Client: What surface does the binder cover on this MOSC domain-containing protein from Sphingomonadales?

Consultant: It covers a patch of helices, strands and loops where exposed hydrophobic side chains lie among charged ones, mostly basic. All structures and binding outcomes here come from computation, not measurement.

Client: The target sequence is MEATVIALASDAIHRVSKIRRDSLRLIAGLGVEADAHAGLTMQHRSRWVKQRTVPNLRQVHLIHGELFEDLAGKGFDVAPAVMGENVTTRGIDLLNLSQGARLRLGGALIEITGLRNPCFKLNQIAPGLMEAVLEKGPGKTLNRKAGIMAIVIESGEVAVGDSITLESTPAIRVPLKPV

The starting design, a 63-residue minibinder, is DAEEALQNAQILKILEIDKAPPGERQAMVEDFLAEIAPEFGLTDEDLRPIRAKFEDHLRFLAQ

Backbone model:
Amino acid sequence: MEATVIALASDAIHRVSKIRRDSLRLIAGLGVEADAHAGLTMQHRSRWVKQRTVPNLRQVHLIHGELFEDLAGKGFDVAPAVMGENVTTRGIDLLNLSQGARLRLGGALIEITGLRNPCFKLNQIAPGLMEAVLEKGPGKTLNRKAGIMAIVIESGEVAVGDSITLESTPAIRVPLKPV
Amino acid sequence: DAEEALQNAQILKILEIDKAPPGERQAMVEDFLAEIAPEFGLTDEDLRPIRAKFEDHLRFLAQ
Repeated sequence: MEATVIALASDAIHRVSKIRRDSLRLIAGLGVEADAHAGLTMQHRSRWVKQRTVPNLRQVHLIHGELFEDLAGKGFDVAPAVMGENVTTRGIDLLNLSQGARLRLGGALIEITGLRNPCFKLNQIAPGLMEAVLEKGPGKTLNRKAGIMAIVIESGEVAVGDSITLESTPAIRVPLKPV
Repeated sequence: DAEEALQNAQILKILEIDKAPPGERQAMVEDFLAEIAPEFGLTDEDLRPIRAKFEDHLRFLAQ
């Protein structure tokens, strides 16, 4: 199965869902043009550092469209973009990509940075949706299924129906972690 | 990874709170904060943003 873009979305304001678009412009170092999450930097908090400004590693949010079929089997009627992703794909197992892998999306090149933490506001869409995009593992570990995050390496236009190709990946796979 | 473990603990507690009776939720937040502080070596300053997030969540659930 060839990997393709099946939906695109952006929104100039911060809210749970995004507005579907026929195309997006991705801007190197910034993310999705006119999207509320575009920017050179973001805030980072850790248990040792309260809050600091760091490079934005969450410029583009991608969800594998097959997740929506899984959710439908659990009784959730969720369409692309409703959970806030910029890019909905088909035919590529996003969650098994390496950190540092690079994908060509139409005219743009992105680099995978990690997993998306689910937002508790997902339950505004449907009761129990936040839990449905998680899978509990041993010892309080969690498998995050609500997609991956990336940065833009080369600017370009992306349109619905465009091919997705894995252009490069690190020689030693680095499993994704929340970012 | 201690940072990921703390994130997981918060997500799991949110899921528990969502399923709990409304009258028990504030106590669950207080118990959670008391539990994670020594476990992860968190000061009161570290706990402030975590508390704020959980209390915002409780306000959302009350609507």

How do they meet?

Consultant: Mainly through the binder's first helix. Its Ile11, Leu12, Ile14 and Leu15 cover a stretch including the target's Phe120, Met130 and Leu142, with polar contacts on either side. The binder's third helix also reaches the target.

Client: The first trial mutates the binder with Ala2→Arg. What happens?

Consultant: It scores about level with the start, which remains the running best. Arginine, early in the first helix, rests against the target's Trp48, which alanine only grazes, but the contact brings no clear benefit.

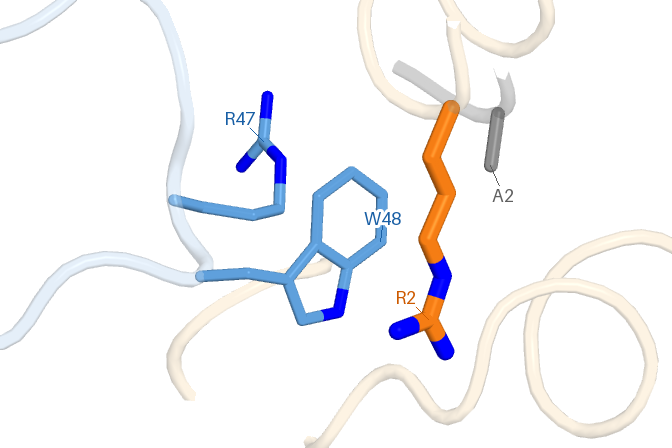
Ala2→Arg near the target's Arg47 and Trp48, with the old side chain gray, the new one orange and target residues blue. Only one of the repeated predictions is pictured each time, with dashes for its possible hydrogen bonds; a bond that most other predictions lack is treated as absent in the text.

Client: And Leu6→Val + Leu15→Ala + Asp46→His?

Consultant: Predicted affinity falls, and no reliable pose emerges. Binder Leu6 and Asp46 only brush the target, whereas Leu15 lies against the target's Met130 and Glu131. Shortening it may cost packing, though the trial doesn't isolate that.

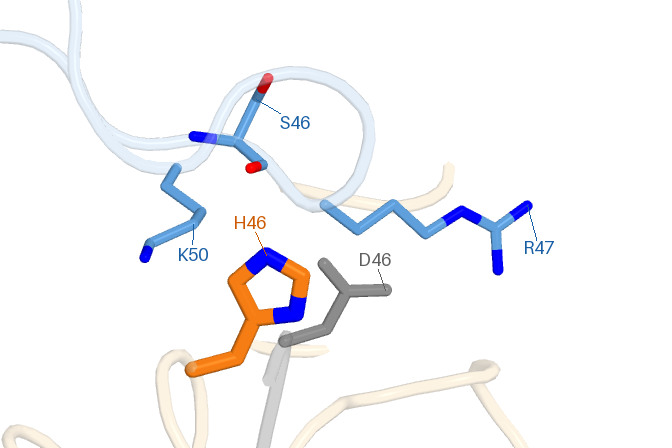
Asp46→His with the target's Ser46, Arg47 and Lys50.

Client: What about Asn8→Leu + Ile11→Leu + Phe60→Trp?

Consultant: The calculation strongly disfavors them and leaves the pose uncertain. All three alter existing contacts: Asn8 hydrogen-bonds to the target's Arg144, Ile11 sits on its Met130 and Leu142, and Phe60 meets its Gln124. Any could be responsible.

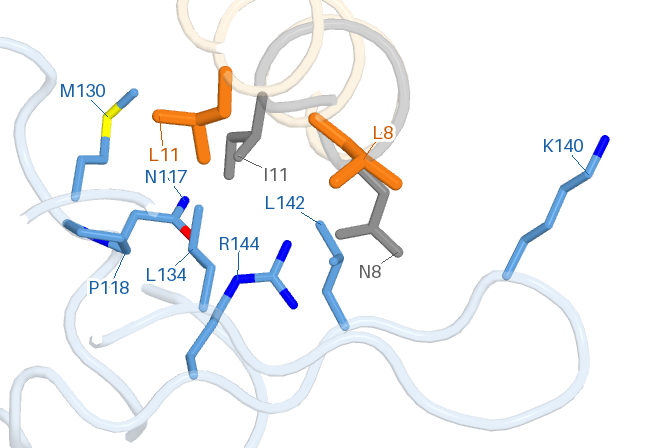
Ile11→Leu and Asn8→Leu near the target's Met130, Leu142 and Arg144.

Client: How does Ala2→Leu + Leu12→Tyr + Phe40→Met fare?

Consultant: Computed binding hardly moves, so none is kept. Tyr12 preserves leucine's contacts with the target's Lys136, Lys140 and Leu142 and adds a hydrogen bond to its Thr141 backbone. Leu2 meets the target's Arg47 and Trp48, while Met40, in the second helix, makes no lasting contact.

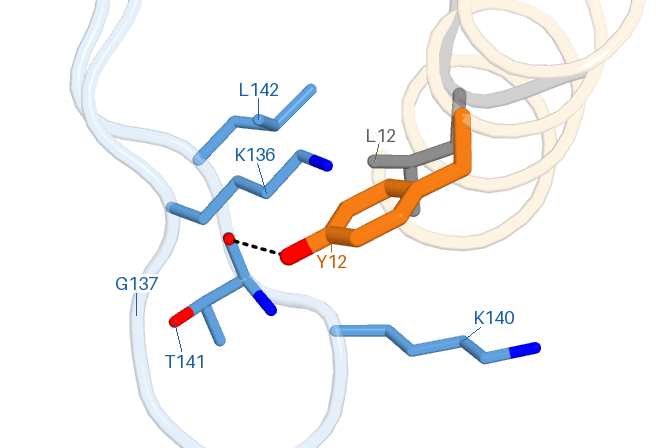
Leu12→Tyr among the target's Lys136, Lys140, Thr141 and Leu142.

Client: And Ala2→Leu alone?

Consultant: The prediction is essentially unchanged, and the start stays. Like arginine, leucine leans on the target's Trp48, suggesting that extra bulk here adds little.

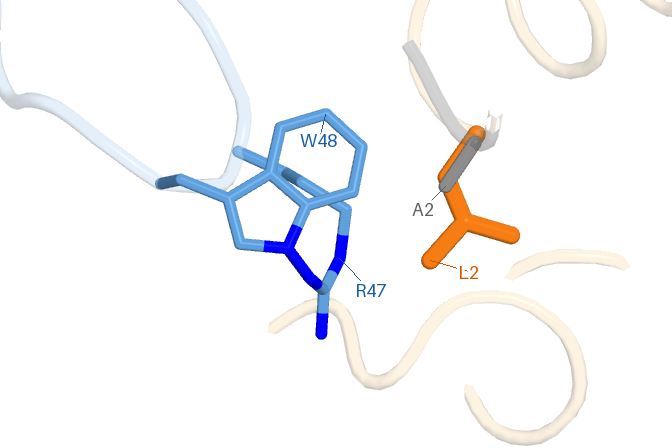
Ala2→Leu beside the target's Arg47 and Trp48.

Client: What does Asp18→Glu do?

Consultant: Predicted affinity rises sharply, making this the running best. Both acids hydrogen-bond to the target's Asn123, but binder Phe60 now also contacts the target's Phe120 and Lys121. Glutamate's extra methylene may preserve the bond while letting the third helix settle closer.

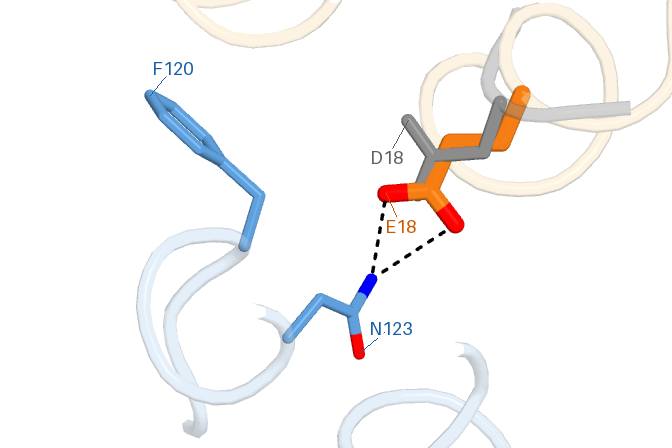
Asp18→Glu with the target's Phe120 and Asn123.

Client: On that design, what about Asn8→Phe?

Consultant: It scores far below the running best, with no dependable pose. Asparagine touches the target's Leu142 and hydrogen-bonds to its Arg144. Phenylalanine cannot make that bond, nor can the earlier leucine, so this site probably needs a polar group.

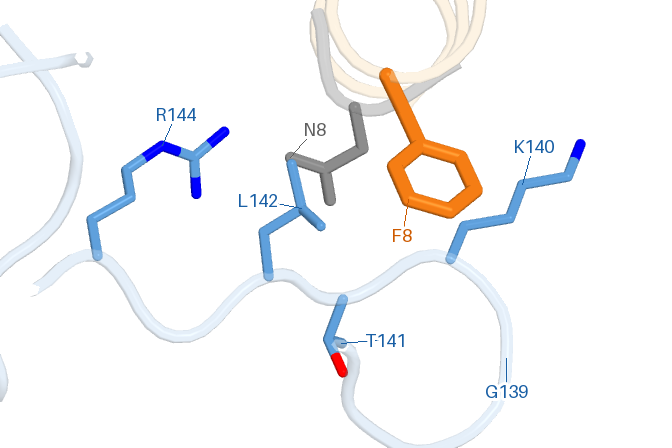
Asn8→Phe near the target's Leu142 and Arg144.

Client: And Lys19→Asn?

Consultant: Computed binding goes down steeply. Lysine forms a salt bridge with the target's Glu131, while the shorter, neutral asparagine finds no stable partner. Binder Glu3 also leaves the target's Ser46. The bridge apparently outweighs any repulsion from the target's nearby Lys136.

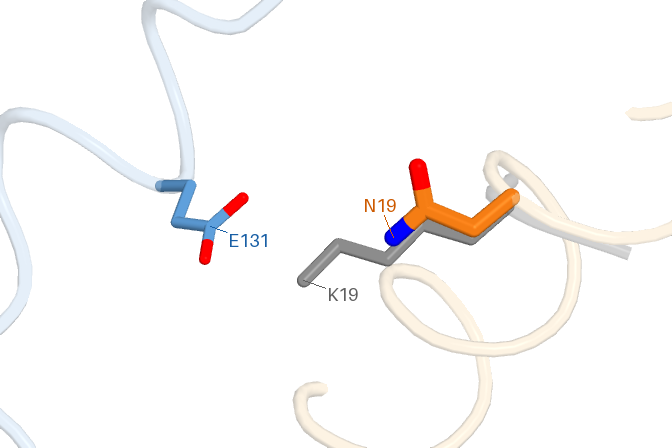
Lys19→Asn with the target's Glu131.

Client: What comes of Glu18→Lys + Pro49→Ile + Phe60→His?

Consultant: They come out far behind in the prediction, without a trustworthy pose. Lysine reverses the charge beside the target's Asn123, isoleucine replaces a proline touching its Arg45, and histidine puts a smaller, polar ring by its Phe120. Their effects can't be separated.

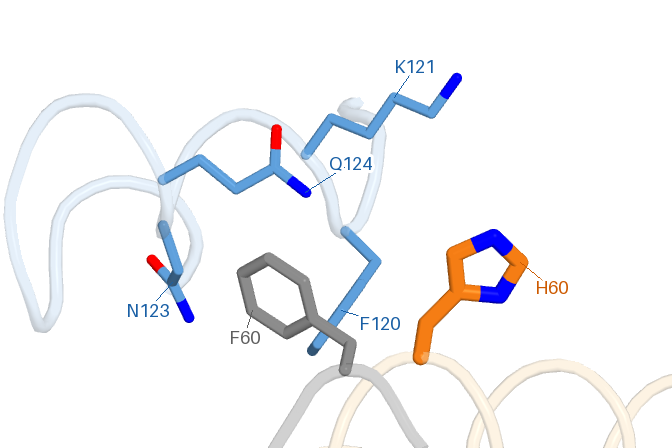
Phe60→His with the target's Phe120, Lys121, Asn123 and Gln124.

Client: And Asp1→Tyr + Leu12→Asp + Leu42→Thr?

Consultant: Predicted affinity drops a long way. Asp12 gains a salt bridge to the target's Lys136 but gives up leucine's packing. Tyr1 loses the bridge to the target's Lys177, and Thr42, in a loop, loses touch with its Arg47. The new charge pair doesn't seem to cover these losses.

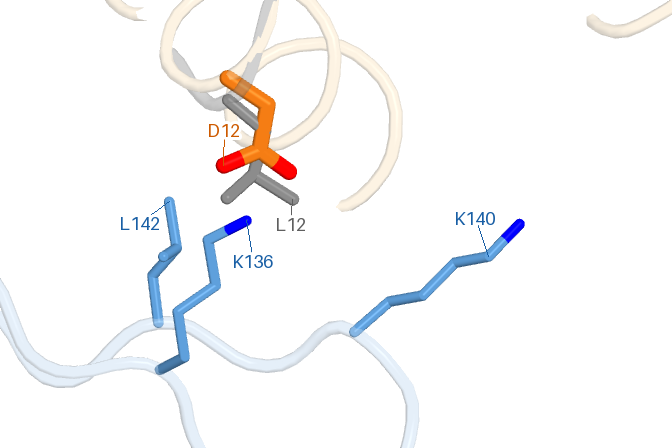
Leu12→Asp with the target's Lys136, Lys140 and Leu142.

Client: How about Glu4→Arg + Glu18→Arg + Phe40→Tyr?

Consultant: This set is heavily disfavored by the calculation. Position 4 trades a salt bridge with the target's Arg144 for likely repulsion. Arg18 pairs with the target's Glu131, but its hydrogen bond to Asn123 goes, as do the bridges from binder Asp1 and Lys19. Tyr40 keeps phenylalanine's backbone hydrogen bond to the target's Arg47.

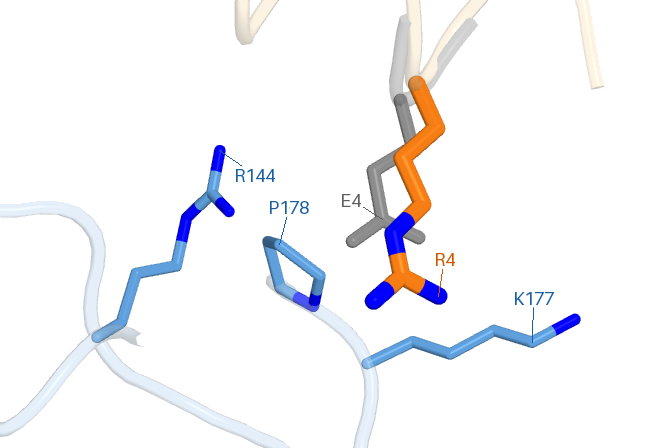
Glu4→Arg near the target's Arg144, Lys177 and Pro178.

Client: And Ala2→Asp + Glu18→Gln + Leu61→Ile?

Consultant: It scores well below the running best, which the contacts don't explain. Asp2 still touches the target's Trp48, Gln18 still bonds to its Asn123, and position 61 stays off the interface. Losing the charge at 18 might matter, but isn't tested alone.

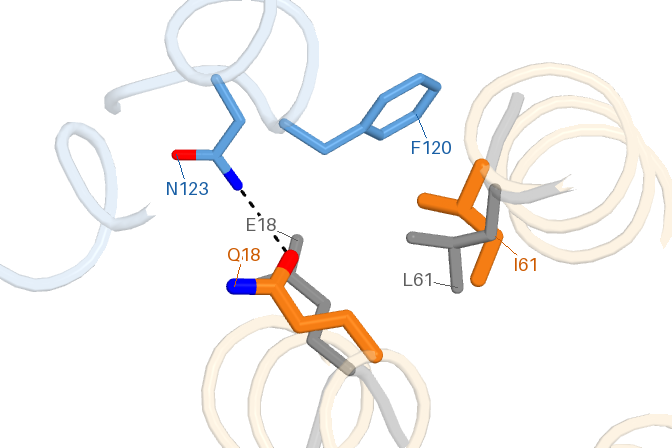
Glu18→Gln and Leu61→Ile with the target's Phe120 and Asn123.

Client: What about Ala2→Arg + Gln10→Glu + His57→Leu?

Consultant: Computed binding goes up, and all three join Glu18 in the running best. Glu10 forms a salt bridge with the target's Arg47, where glutamine has no regular partner. Leu57 offers the target's Phe120 a more hydrophobic neighbor than histidine, and Arg2 stays on its Trp48. Binder Leu6, Phe40 and Ile50 gain packing around the target's Arg47 and Trp48, though Phe40 loses its backbone bond. Arg2 alone changes little on the starting design, so the other two are likelier contributors.

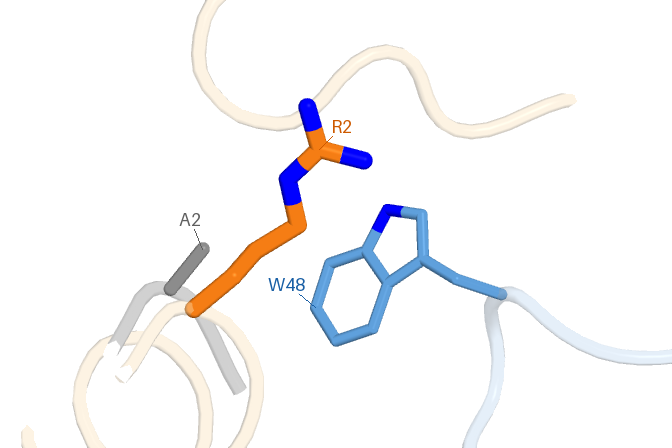
Ala2→Arg against the target's Trp48.

Client: From there, how does Leu15→Val + Asp56→Glu + Leu57→His do?

Consultant: It comes out behind in the prediction. Valine keeps the target's Glu131 but no longer reaches its Met130. Positions 56 and 57 retain their partners, while binder Phe60 loses the target's Lys121. Both trials shortening Leu15 score lower, though neither isolates it.

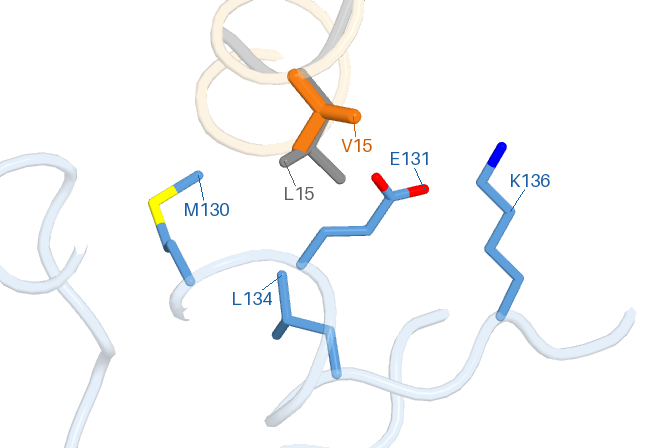
Leu15→Val near the target's Met130, Glu131, Leu134 and Lys136.

Client: And Glu3→Asp + Ile50→Tyr + Phe60→Lys?

Consultant: Predicted affinity falls markedly. Asp3 adds a hydrogen bond to the target's Ser46 and Tyr50 stays on its Arg47, but Lys60 retains only the target's Phe120 from the ring's broad footprint. Binder Glu10's salt bridge disappears, along with packing from Leu6 and Ile14, suggesting a wider disturbance.

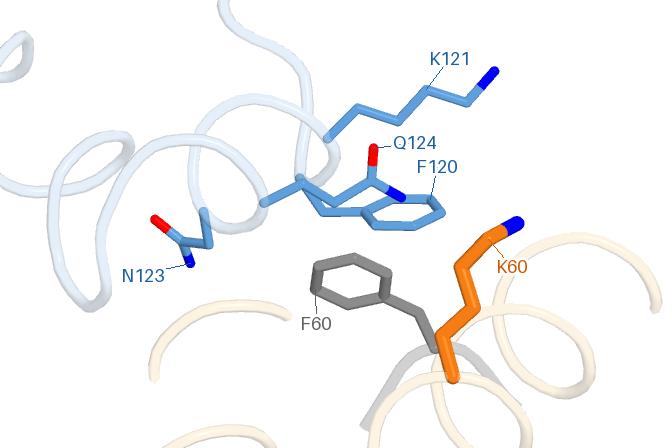
Phe60→Lys with the target's Phe120, Lys121, Asn123 and Gln124.

Client: What happens with Glu4→Lys + Leu42→Phe + Phe60→Ile?

Consultant: Computed binding goes down substantially, and no convincing pose forms. Lysine replaces the acid paired with the target's Arg144, isoleucine removes the ring beside its Phe120, and position 42 grows near its Trp48. The first two are plausible causes, neither established.

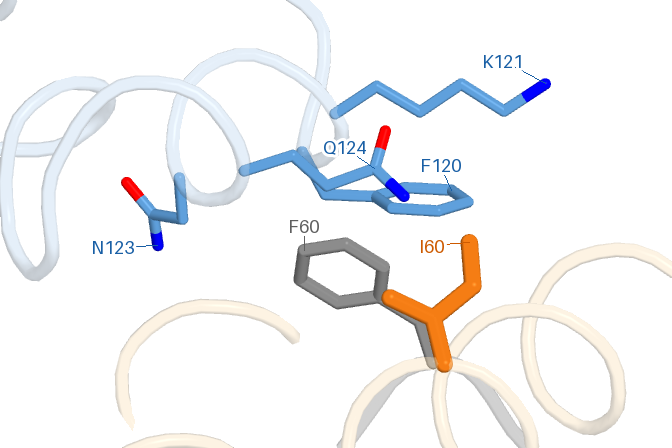
Phe60→Ile near the target's Phe120, Lys121, Asn123 and Gln124.

Client: And Lys53→His?

Consultant: It scores about the same as the running best and isn't kept. Histidine, in the third helix, lies against the target's Phe120, which lysine only skims, without an evident gain.

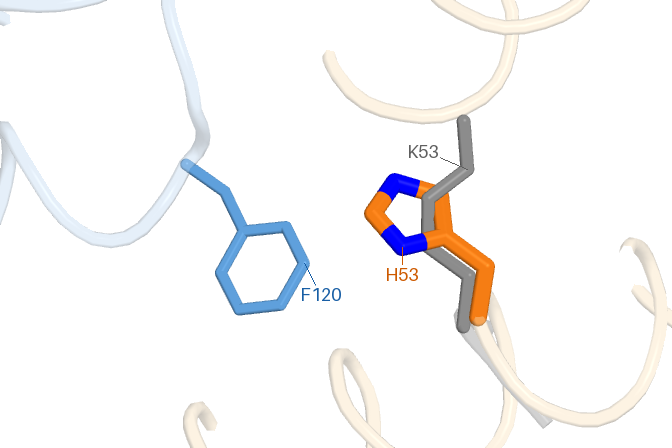
Lys53→His beside the target's Phe120.

Client: Which design is best overall?

Consultant: The one carrying Ala2→Arg + Gln10→Glu + Asp18→Glu + His57→Leu, which scores far above the start and has a confidently modelled interface. Its sequence is DREEALQNAEILKILEIEKAPPGERQAMVEDFLAEIAPEFGLTDEDLRPIRAKFEDLLRFLAQ

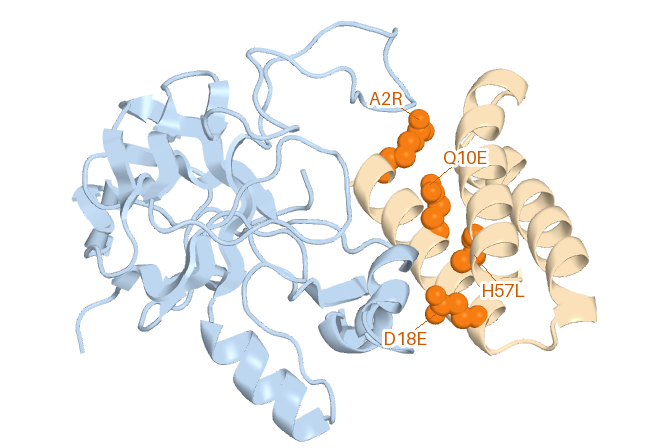
The final complex, with the target pale blue, the binder pale orange and side chains differing from the start as orange spheres.

Client: So what does this target want from a binder?

Consultant: The predictions favor a hydrophobic first-helix face, with Ile11, Leu12, Ile14 and Leu15 covering the target's Phe120, Met130 and Leu142, backed by Leu57 and Phe60 from the third helix. Around it they favor matched polar groups. Single mutations give the clearest support: binder Glu18 for the target's Asn123, Asn8 for its Arg144, and Lys19 for its Glu131. Acids at binder positions 1, 4 and 10 complement the target's Lys177, Arg144 and Arg47, though that evidence comes from combined mutations.

The calculations disfavor a bulky hydrophobe at binder position 8 and losing the lysine at 19. Less directly, they argue against positive charge at 4 or 18, an acid at 12, shortening Leu15 or replacing Phe60. Extra packing at position 2 or 53 alone brings little predicted gain.